A tyrosine on a loop near the C-terminus stands out on the target, a DUF4625 domain-containing protein from Hyunsoonleella. The binder is a nanobody, and both chains are numbered sequentially.

Target: MMSLKFITPLFLFILLFTHCANDDMPEEAVEIRLSNVSQFDYKNITVNSTNFEDLEAGKTSTYKTFDLAYRYGFVELEIDGATYTIQPIDYVGETPLKKGKYTYQIDANDSMEQYGKLILIFVED

Starting binder: QVQLVESGGGLVQAGGSLRLSCAASGSSISSYHMGWYRQAPGKQREVVATSTTSGRTNYADSVKGRFTISRDNDKNTVDLQMNNLKPEDTADYYCRAAGNSRWRGYLDYWGQGTQVTVSS

Predicted starting complex, target first:
């Protein structure tokens, strides 16, 4: 007669694990947000390995935390169903960003070339 | 490989006008996001106006309607027309060219600056 009372603690641990994952973000990490300074809406945005929310023309995203970042990085997104990319070859001569807040402003020109459309402007916040 | 040289700064009375010019050499500005920035003593550098590669412009709220950025890809220049100047516009003004190259990564060039002083 010891059946249902012992199941409740296991569900509480599961719920705590899910909530704790959201509460563990560091306060003094490298934090980067995006700013869409183009006339185009950006969809399916990836910066390095981090997904960002879709970002309408003229809008700025929330900050996301990075373990390692530089004043530029890999950026891939869609404009009108086509994929556009900033692909770093390497980071030779660059120093990792110190803890702090930064903005990658992402502009887009009129080129239709995958690697020629996006322009990154680095901002320290 | 881009070099930027600002000119046109100086002393002007409040309500007056100045035109700053940024002359670029070494590469065409047609590939760069261009901007004018300023820094007053004891303050952080702030954006004043920008011109995208497609020619779209953006302005700080404090200068909207008074300042105009213009890009001339043929002359390789970016100018800032400053009208109705206020003492609060007193600062060092800097030209910036920012962009990325598939082969060289991030490209970020700054000029040496030109000083603007607006007397009351």
């Amino acid at each position: 007669m010891m059946s249902l009372k012992f199941i409740t603690p296991l569900f509480l641990f599961i719920l705590l694990f899910t909530h704790c994952a959201n509460d563990d973000m560091p306060e003094e990490a490298v934090e980067i947000r995006l700013s869409n300074v183009s006339q185009f809406d950006y969809k399916n945005i990836t910066v390095n390995s981090t997904n960002f929310e879709d970002l309408e023309a003229g809008k700025t995203s929330t900050y996301k935390t990075f373990d390692l970042a530089y004043r530029y990085g890999f950026v891939e997104l869609e404009i009108d169903g086509a994929t556009y990319t900033i692909q770093p070859i390497d980071y030779v001569g660059e120093t990792p960003l110190k803890k702090g807040k930064y903005t990658y402003q992402i502009d887009a020109n009129d080129s239709m070339e995958q690697y020629g459309k996006l322009i990154l402007i680095f901002v320290e916040d | 490989q881009v070099q930027l040289v600002e000119s046109g700064g100086g002393l002007v009375q409040a309500g007056g006008s100045l035109r700053l010019s940024c002359a670029a050499s070494g590469s065409s500005i047609s590939s760069y996001h261009m901007g004018w920035y300023r820094q007053a003593p004891g303050k952080q550098r702030e954006v004043v106006a920008t011109s995208t590669t497609s020619g779209r412009t953006n302005y700080a709220d404090s200068v909207k309607g008074r300042f105009t950025i213009s890009r001339d890809n043929d002359k390789n220049t970016v100018d800032l027309q400053m009208n109705n100047l206020k003492p609060e516009d007193t600062a060092d003004y800097y030209c910036r060219a920012a962009g990325n190259s598939r082969w060289r990564g991030y490209l970020d060039y700054w000029g040496q600056g030109t000083q603007v002083t607006v007397s009351s």

That tyrosine is the target's Tyr115. All structures and outcomes here are computed rather than measured, so real binding may differ. Each mutant is compared with the parent sequence, the best design so far.

## Mutant 1

Q: Would T52H with T53H be preferred over the parent sequence?

A: No, the parent is predicted to bind better. Both CDR2 threonines become bulkier histidines, but neither design docks reliably, so contacts offer no explanation.

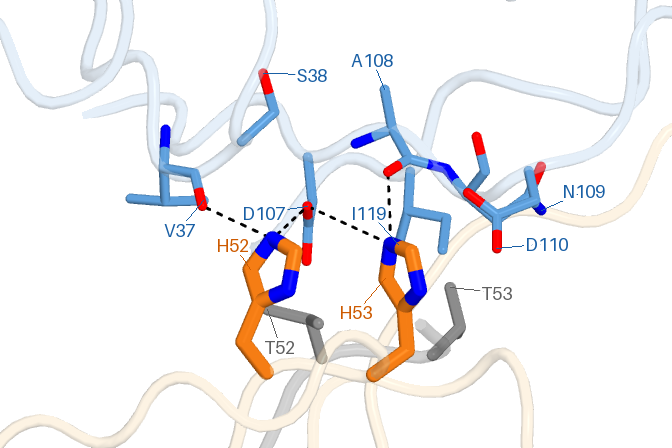
T52H and T53H near target Val37 and Asp107, with old side chains gray, new ones orange and target residues blue. Dashes in these pictures mark polar contacts in a single prediction; the discussion ignores those that don't recur across predictions.

## Mutant 2

Q: Will G99Y and Y106I let the binder engage more strongly?

A: No, weaker binding is predicted. These CDR3 replacements leave the binder without a dependable pose to interpret.

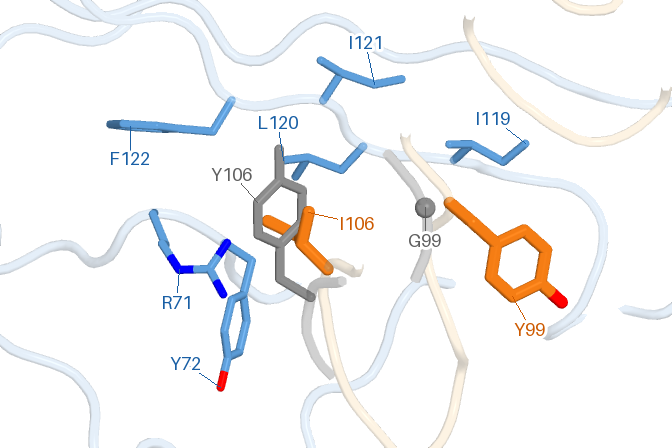
G99Y and Y106I near target Tyr72 and Ile119.

## Mutant 3

Q: Would dropping the T53H, R96M, N100F mutant mean missing a better binder?

A: No, predicted binding declines. With CDR2 and CDR3 both altered, placement remains uncertain and the cause unknown.

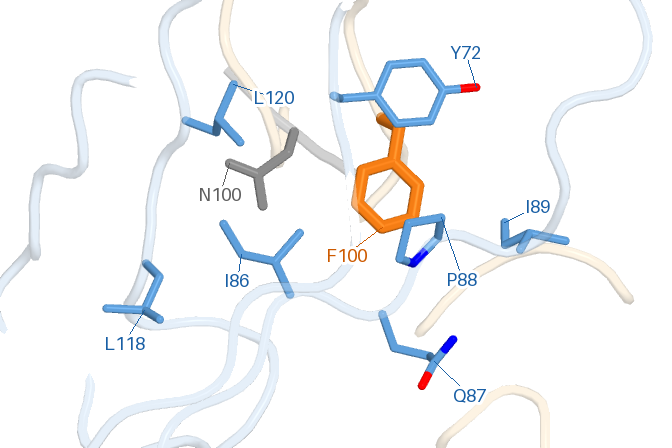
N100F near target Tyr72, Ile86 and Leu118.

## Mutant 4

Q: What happens to binding with R96S and G105R?

A: It is expected to improve, and both replacements carry forward. A credible pose appears. In CDR3, Ser96 makes no lasting contact, while Arg105 grazes target Asp90. Opposite charges may help, though neither replacement is tested alone.

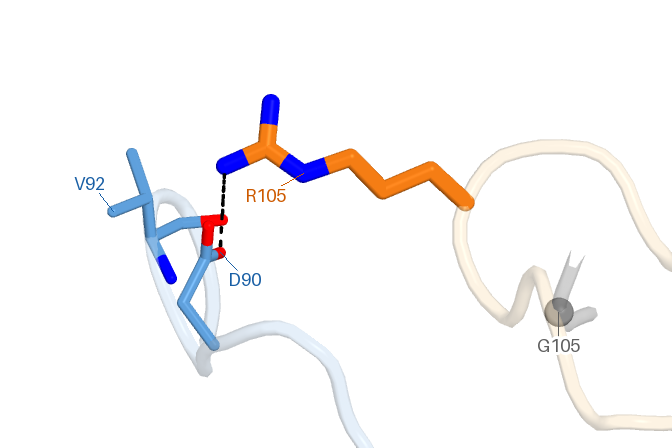
G105R near target Asp90 and Val92, with the old binder laid onto the new pose.

## Mutant 5

Q: What is the predicted effect of S54R with R105E?

A: Negative, strongly so. In the parent sequence, Ser54 of CDR2 rests against target Gln39; the mutant has no reliable pose. Its Arg54 may crowd that spot, and its Glu105 may repel target Asp90.

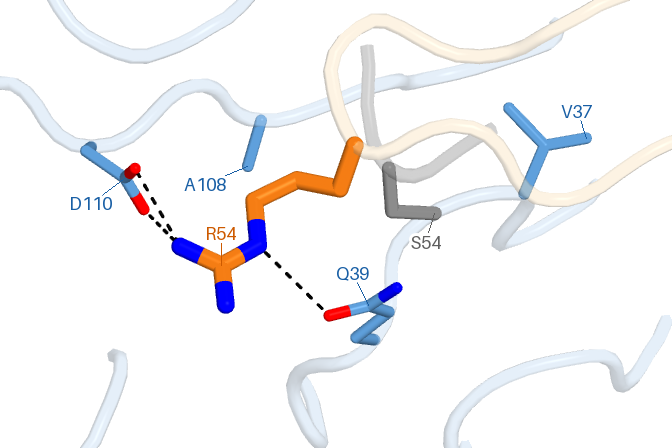
S54R near target Gln39 and Asp110.

## Mutant 6

Q: Does A98V with N100Q outperform the parent sequence?

A: Yes, in predicted binding, and both are kept. In CDR3, Val98 packs against target Ile119 and Ile121, which alanine only brushed. Binder Gln100 keeps asparagine's hydrogen bond to the target backbone at Leu118, trades the one at Tyr115 for Thr85, and adds packing against Ile86 and Tyr115. Slightly larger side chains plausibly fill the interface better.

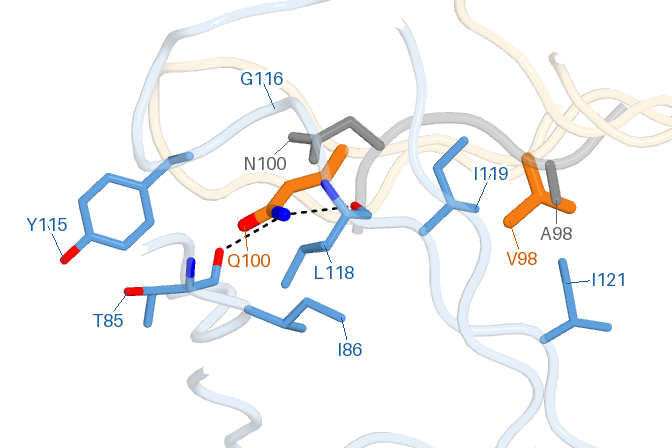
A98V and N100Q with target Thr85, Tyr115, Leu118, Ile119 and Ile121.

## Mutant 7

Q: Would the T52S, R56I, R102E mutant be preferred?

A: Yes, it is predicted to bind better, and all three carry forward. In CDR2, Ser52 gives up contact with target Asp107 but hydrogen-bonds to the backbone of target Val37. Binder Ile56 packs against that valine, a nonpolar partner arginine only grazed. These gains may offset CDR3's Glu102, which now puts a like charge against target Glu113.

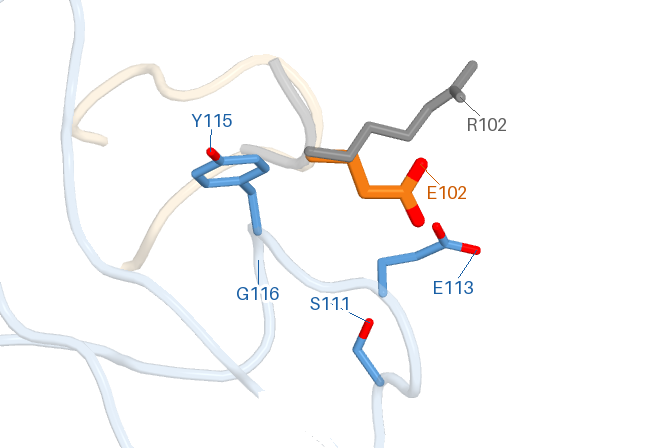
R102E near target Glu113 and Tyr115.

## Mutant 8

Q: Will S54A and Y106F strengthen engagement?

A: No, modelled binding is about level, so the parent sequence stays. Binder Ala54 still meets target Gln39, and binder Phe106 retains packing against target Tyr72 and a backbone hydrogen bond to Asp90. Both lost hydroxyls appear dispensable.

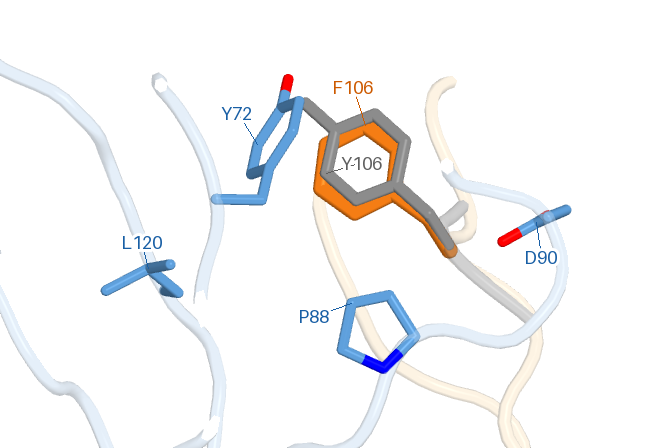
Y106F near target Tyr72 and Asp90.

## Mutant 9

Q: Would discarding S101I with E102V mean missing a better binder?

A: No, predicted binding falls sharply. Binder Ser101 skimmed target Tyr115 and Gly116, whereas isoleucine settles against Tyr72 and Ile86. Binder Val102 loses touch with target Glu113. The pose shifts and hydrogen bonds to target Asn109 and Val37 vanish, suggesting that the new CDR3 packing costs contacts elsewhere.

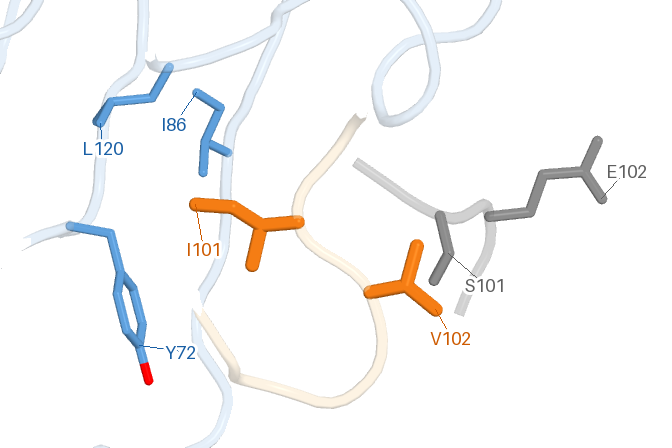
S101I and E102V with target Tyr72 and Ile86, the old binder overlaid on the new pose.

## Mutant 10

Q: What happens when the binder carries S31M and G99P?

A: Binding is expected to deteriorate greatly. In CDR1, Met31 packs against target Asn109 in place of a backbone hydrogen bond. Binder Pro99, like glycine, hardly reaches target Ile119, but its rigidity may reshape CDR3: Ser101 gains contacts while Gln100 loses target Thr85 and Tyr115.

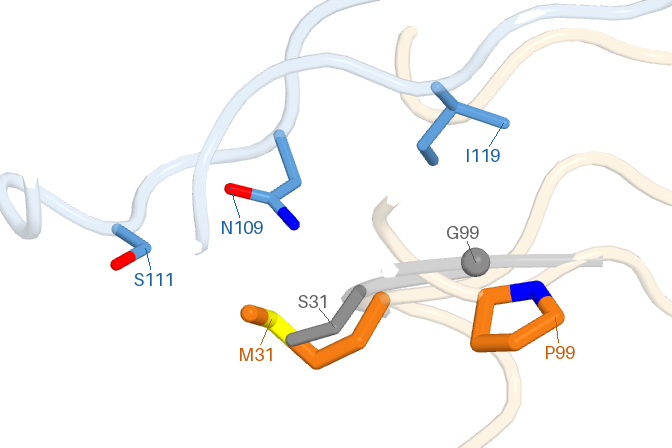
S31M and G99P with target Asn109 and Ile119.

## Mutant 11

Q: Briefly, what is the effect of Q100R with R105K?

A: Strongly negative, by prediction. In CDR3, Arg100 bonds to the target backbone at Tyr115 instead of Thr85, and Lys105 loses the salt bridge arginine made with target Asp90. Either change could be responsible.

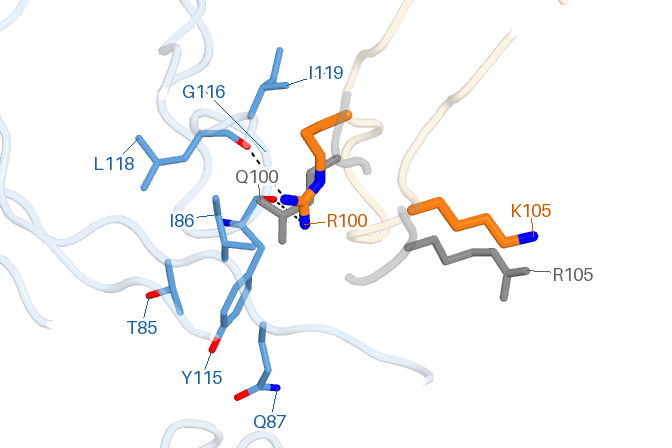
Q100R and R105K with target Thr85, Tyr115 and Leu118.

## Mutant 12

Q: Is it correct that E102L with Y106E outperforms the parent sequence?

A: No, it is predicted to underperform badly. The pose shifts, and these CDR3 positions lose their target partners, Glu113 for the first and Tyr72 and Asp90 for the second. Glutamate is probably a poor substitute for a ring packed against tyrosine.

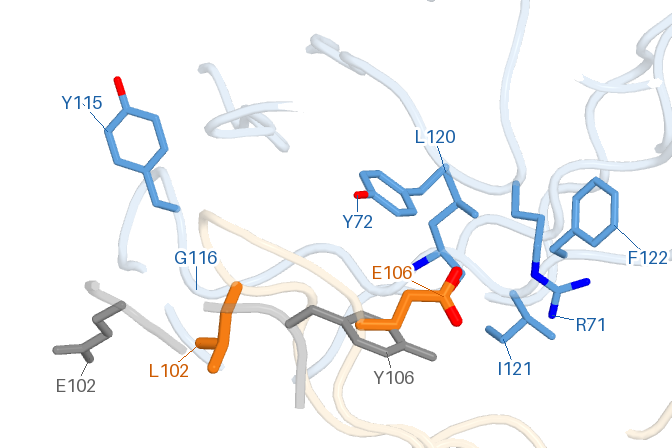
E102L and Y106E with target Tyr72 and Tyr115.

## Mutant 13

Q: Would S96R with W103D be preferred over the parent sequence?

A: Yes, computed binding is better, and both are kept. In CDR3, the restored Arg96 now brushes target Ile121, while Asp103, like tryptophan, scarcely meets target Ile89. Binder Arg104 gains a hydrogen bond to target Gln87, but CDR2 loses its packing against target Val37. These contacts do not clearly explain the gain.

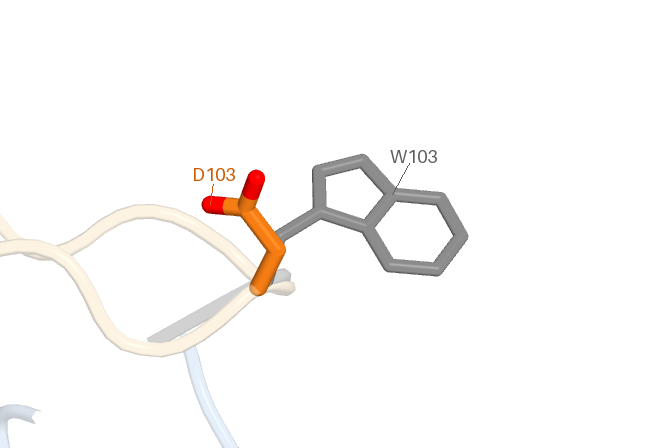
W103D, with no target residue close enough to draw.

## Mutant 14

Q: Will I56P and V98F make the binder hold more tightly?

A: No, far weaker binding is predicted, with no reliable pose. Binder Ile56 lay against target Ser38, and binder Val98 against target Ile119 and Ile121. Proline may distort CDR2, or phenylalanine may overfill valine's space.

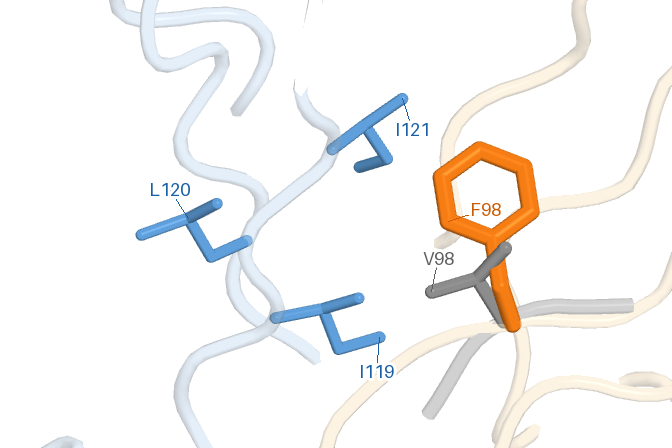
V98F near target Ile119 and Ile121, with the mutant laid onto the earlier pose.

## Mutant 15

Q: Would leaving out R104A mean missing a better binder?

A: Yes, it is predicted to bind better and is kept. In CDR3, Arg104 hydrogen-bonded to target Gln87 and Ile89; alanine retains only the packing against Tyr115. Contacts alone do not explain this, though confining a long, charged side chain may cost more than its bonds repay.

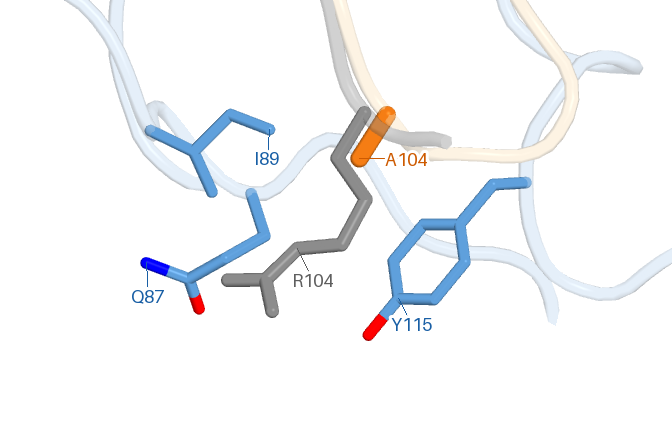
R104A with target Gln87, Ile89 and Tyr115.

## Mutant 16

Q: What happens to binding with S101M and A104L?

A: It is expected to worsen greatly. In CDR3, Met101 makes only glancing contacts, and Leu104 meets target Ile89 instead of Tyr115. Hydrogen bonds from binder Ser31 to target Asn109 and binder Gln100 to target Thr85 disappear, perhaps because added bulk displaces the loop.

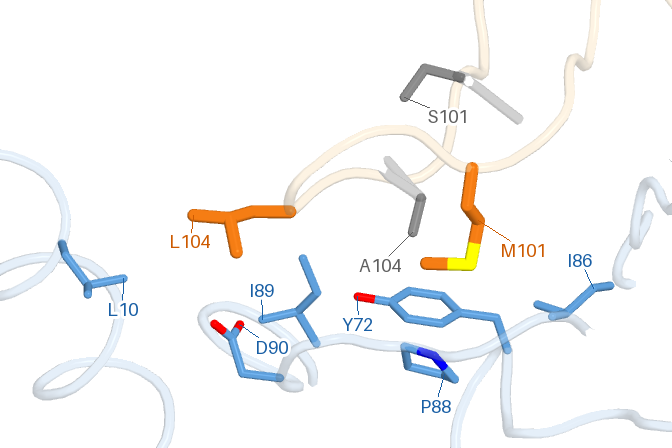
S101M and A104L near target Ile86 and Ile89, with the old binder laid onto the new pose.

## What the target wants

Mutant 15 is the best design overall, predicted to bind far better than the start.

Final binder: QVQLVESGGGLVQAGGSLRLSCAASGSSISSYHMGWYRQAPGKQREVVATSSTSGITNYADSVKGRFTISRDNDKNTVDLQMNNLKPEDTADYYCRAVGQSEDARYLDYWGQGTQVTVSS

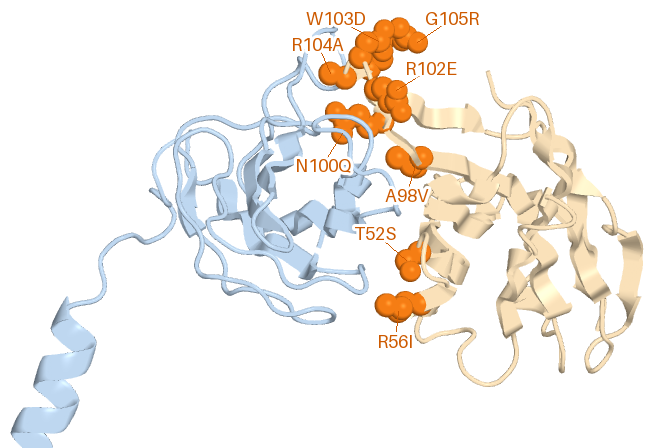
The final complex, with the target pale blue, the binder pale orange and side chains that differ from the start as orange spheres.

The design carries T52S, R56I, A98V, N100Q, R102E, W103D, R104A and G105R. Only R104A is tested alone, so the other preferences are inferred.

In the binder's CDR3, the predictions favor a compact hydrophobe at 98 against target Ile119 and Ile121, and glutamine at 100 to bond with the target backbone at Thr85 and Leu118. They also favor a small side chain at 104 beside target Tyr115 and an aromatic ring at 106 against target Tyr72.

Unchanged CDR1 and CDR2 residues support this arrangement. Binder Ser31 and Thr53 supply hydrogen bonds along target Asp107 to Asn109, binder His33 covers target Asp107, Ile119 and Ile121, and a small residue at binder position 54 meets target Gln39.

The predictions disfavor mutants that include proline at binder position 56 or 99, extra bulk at 31, 54, 98, 101 or 104, hydrophobic replacements for Glu102, or glutamate or lysine in place of Arg105.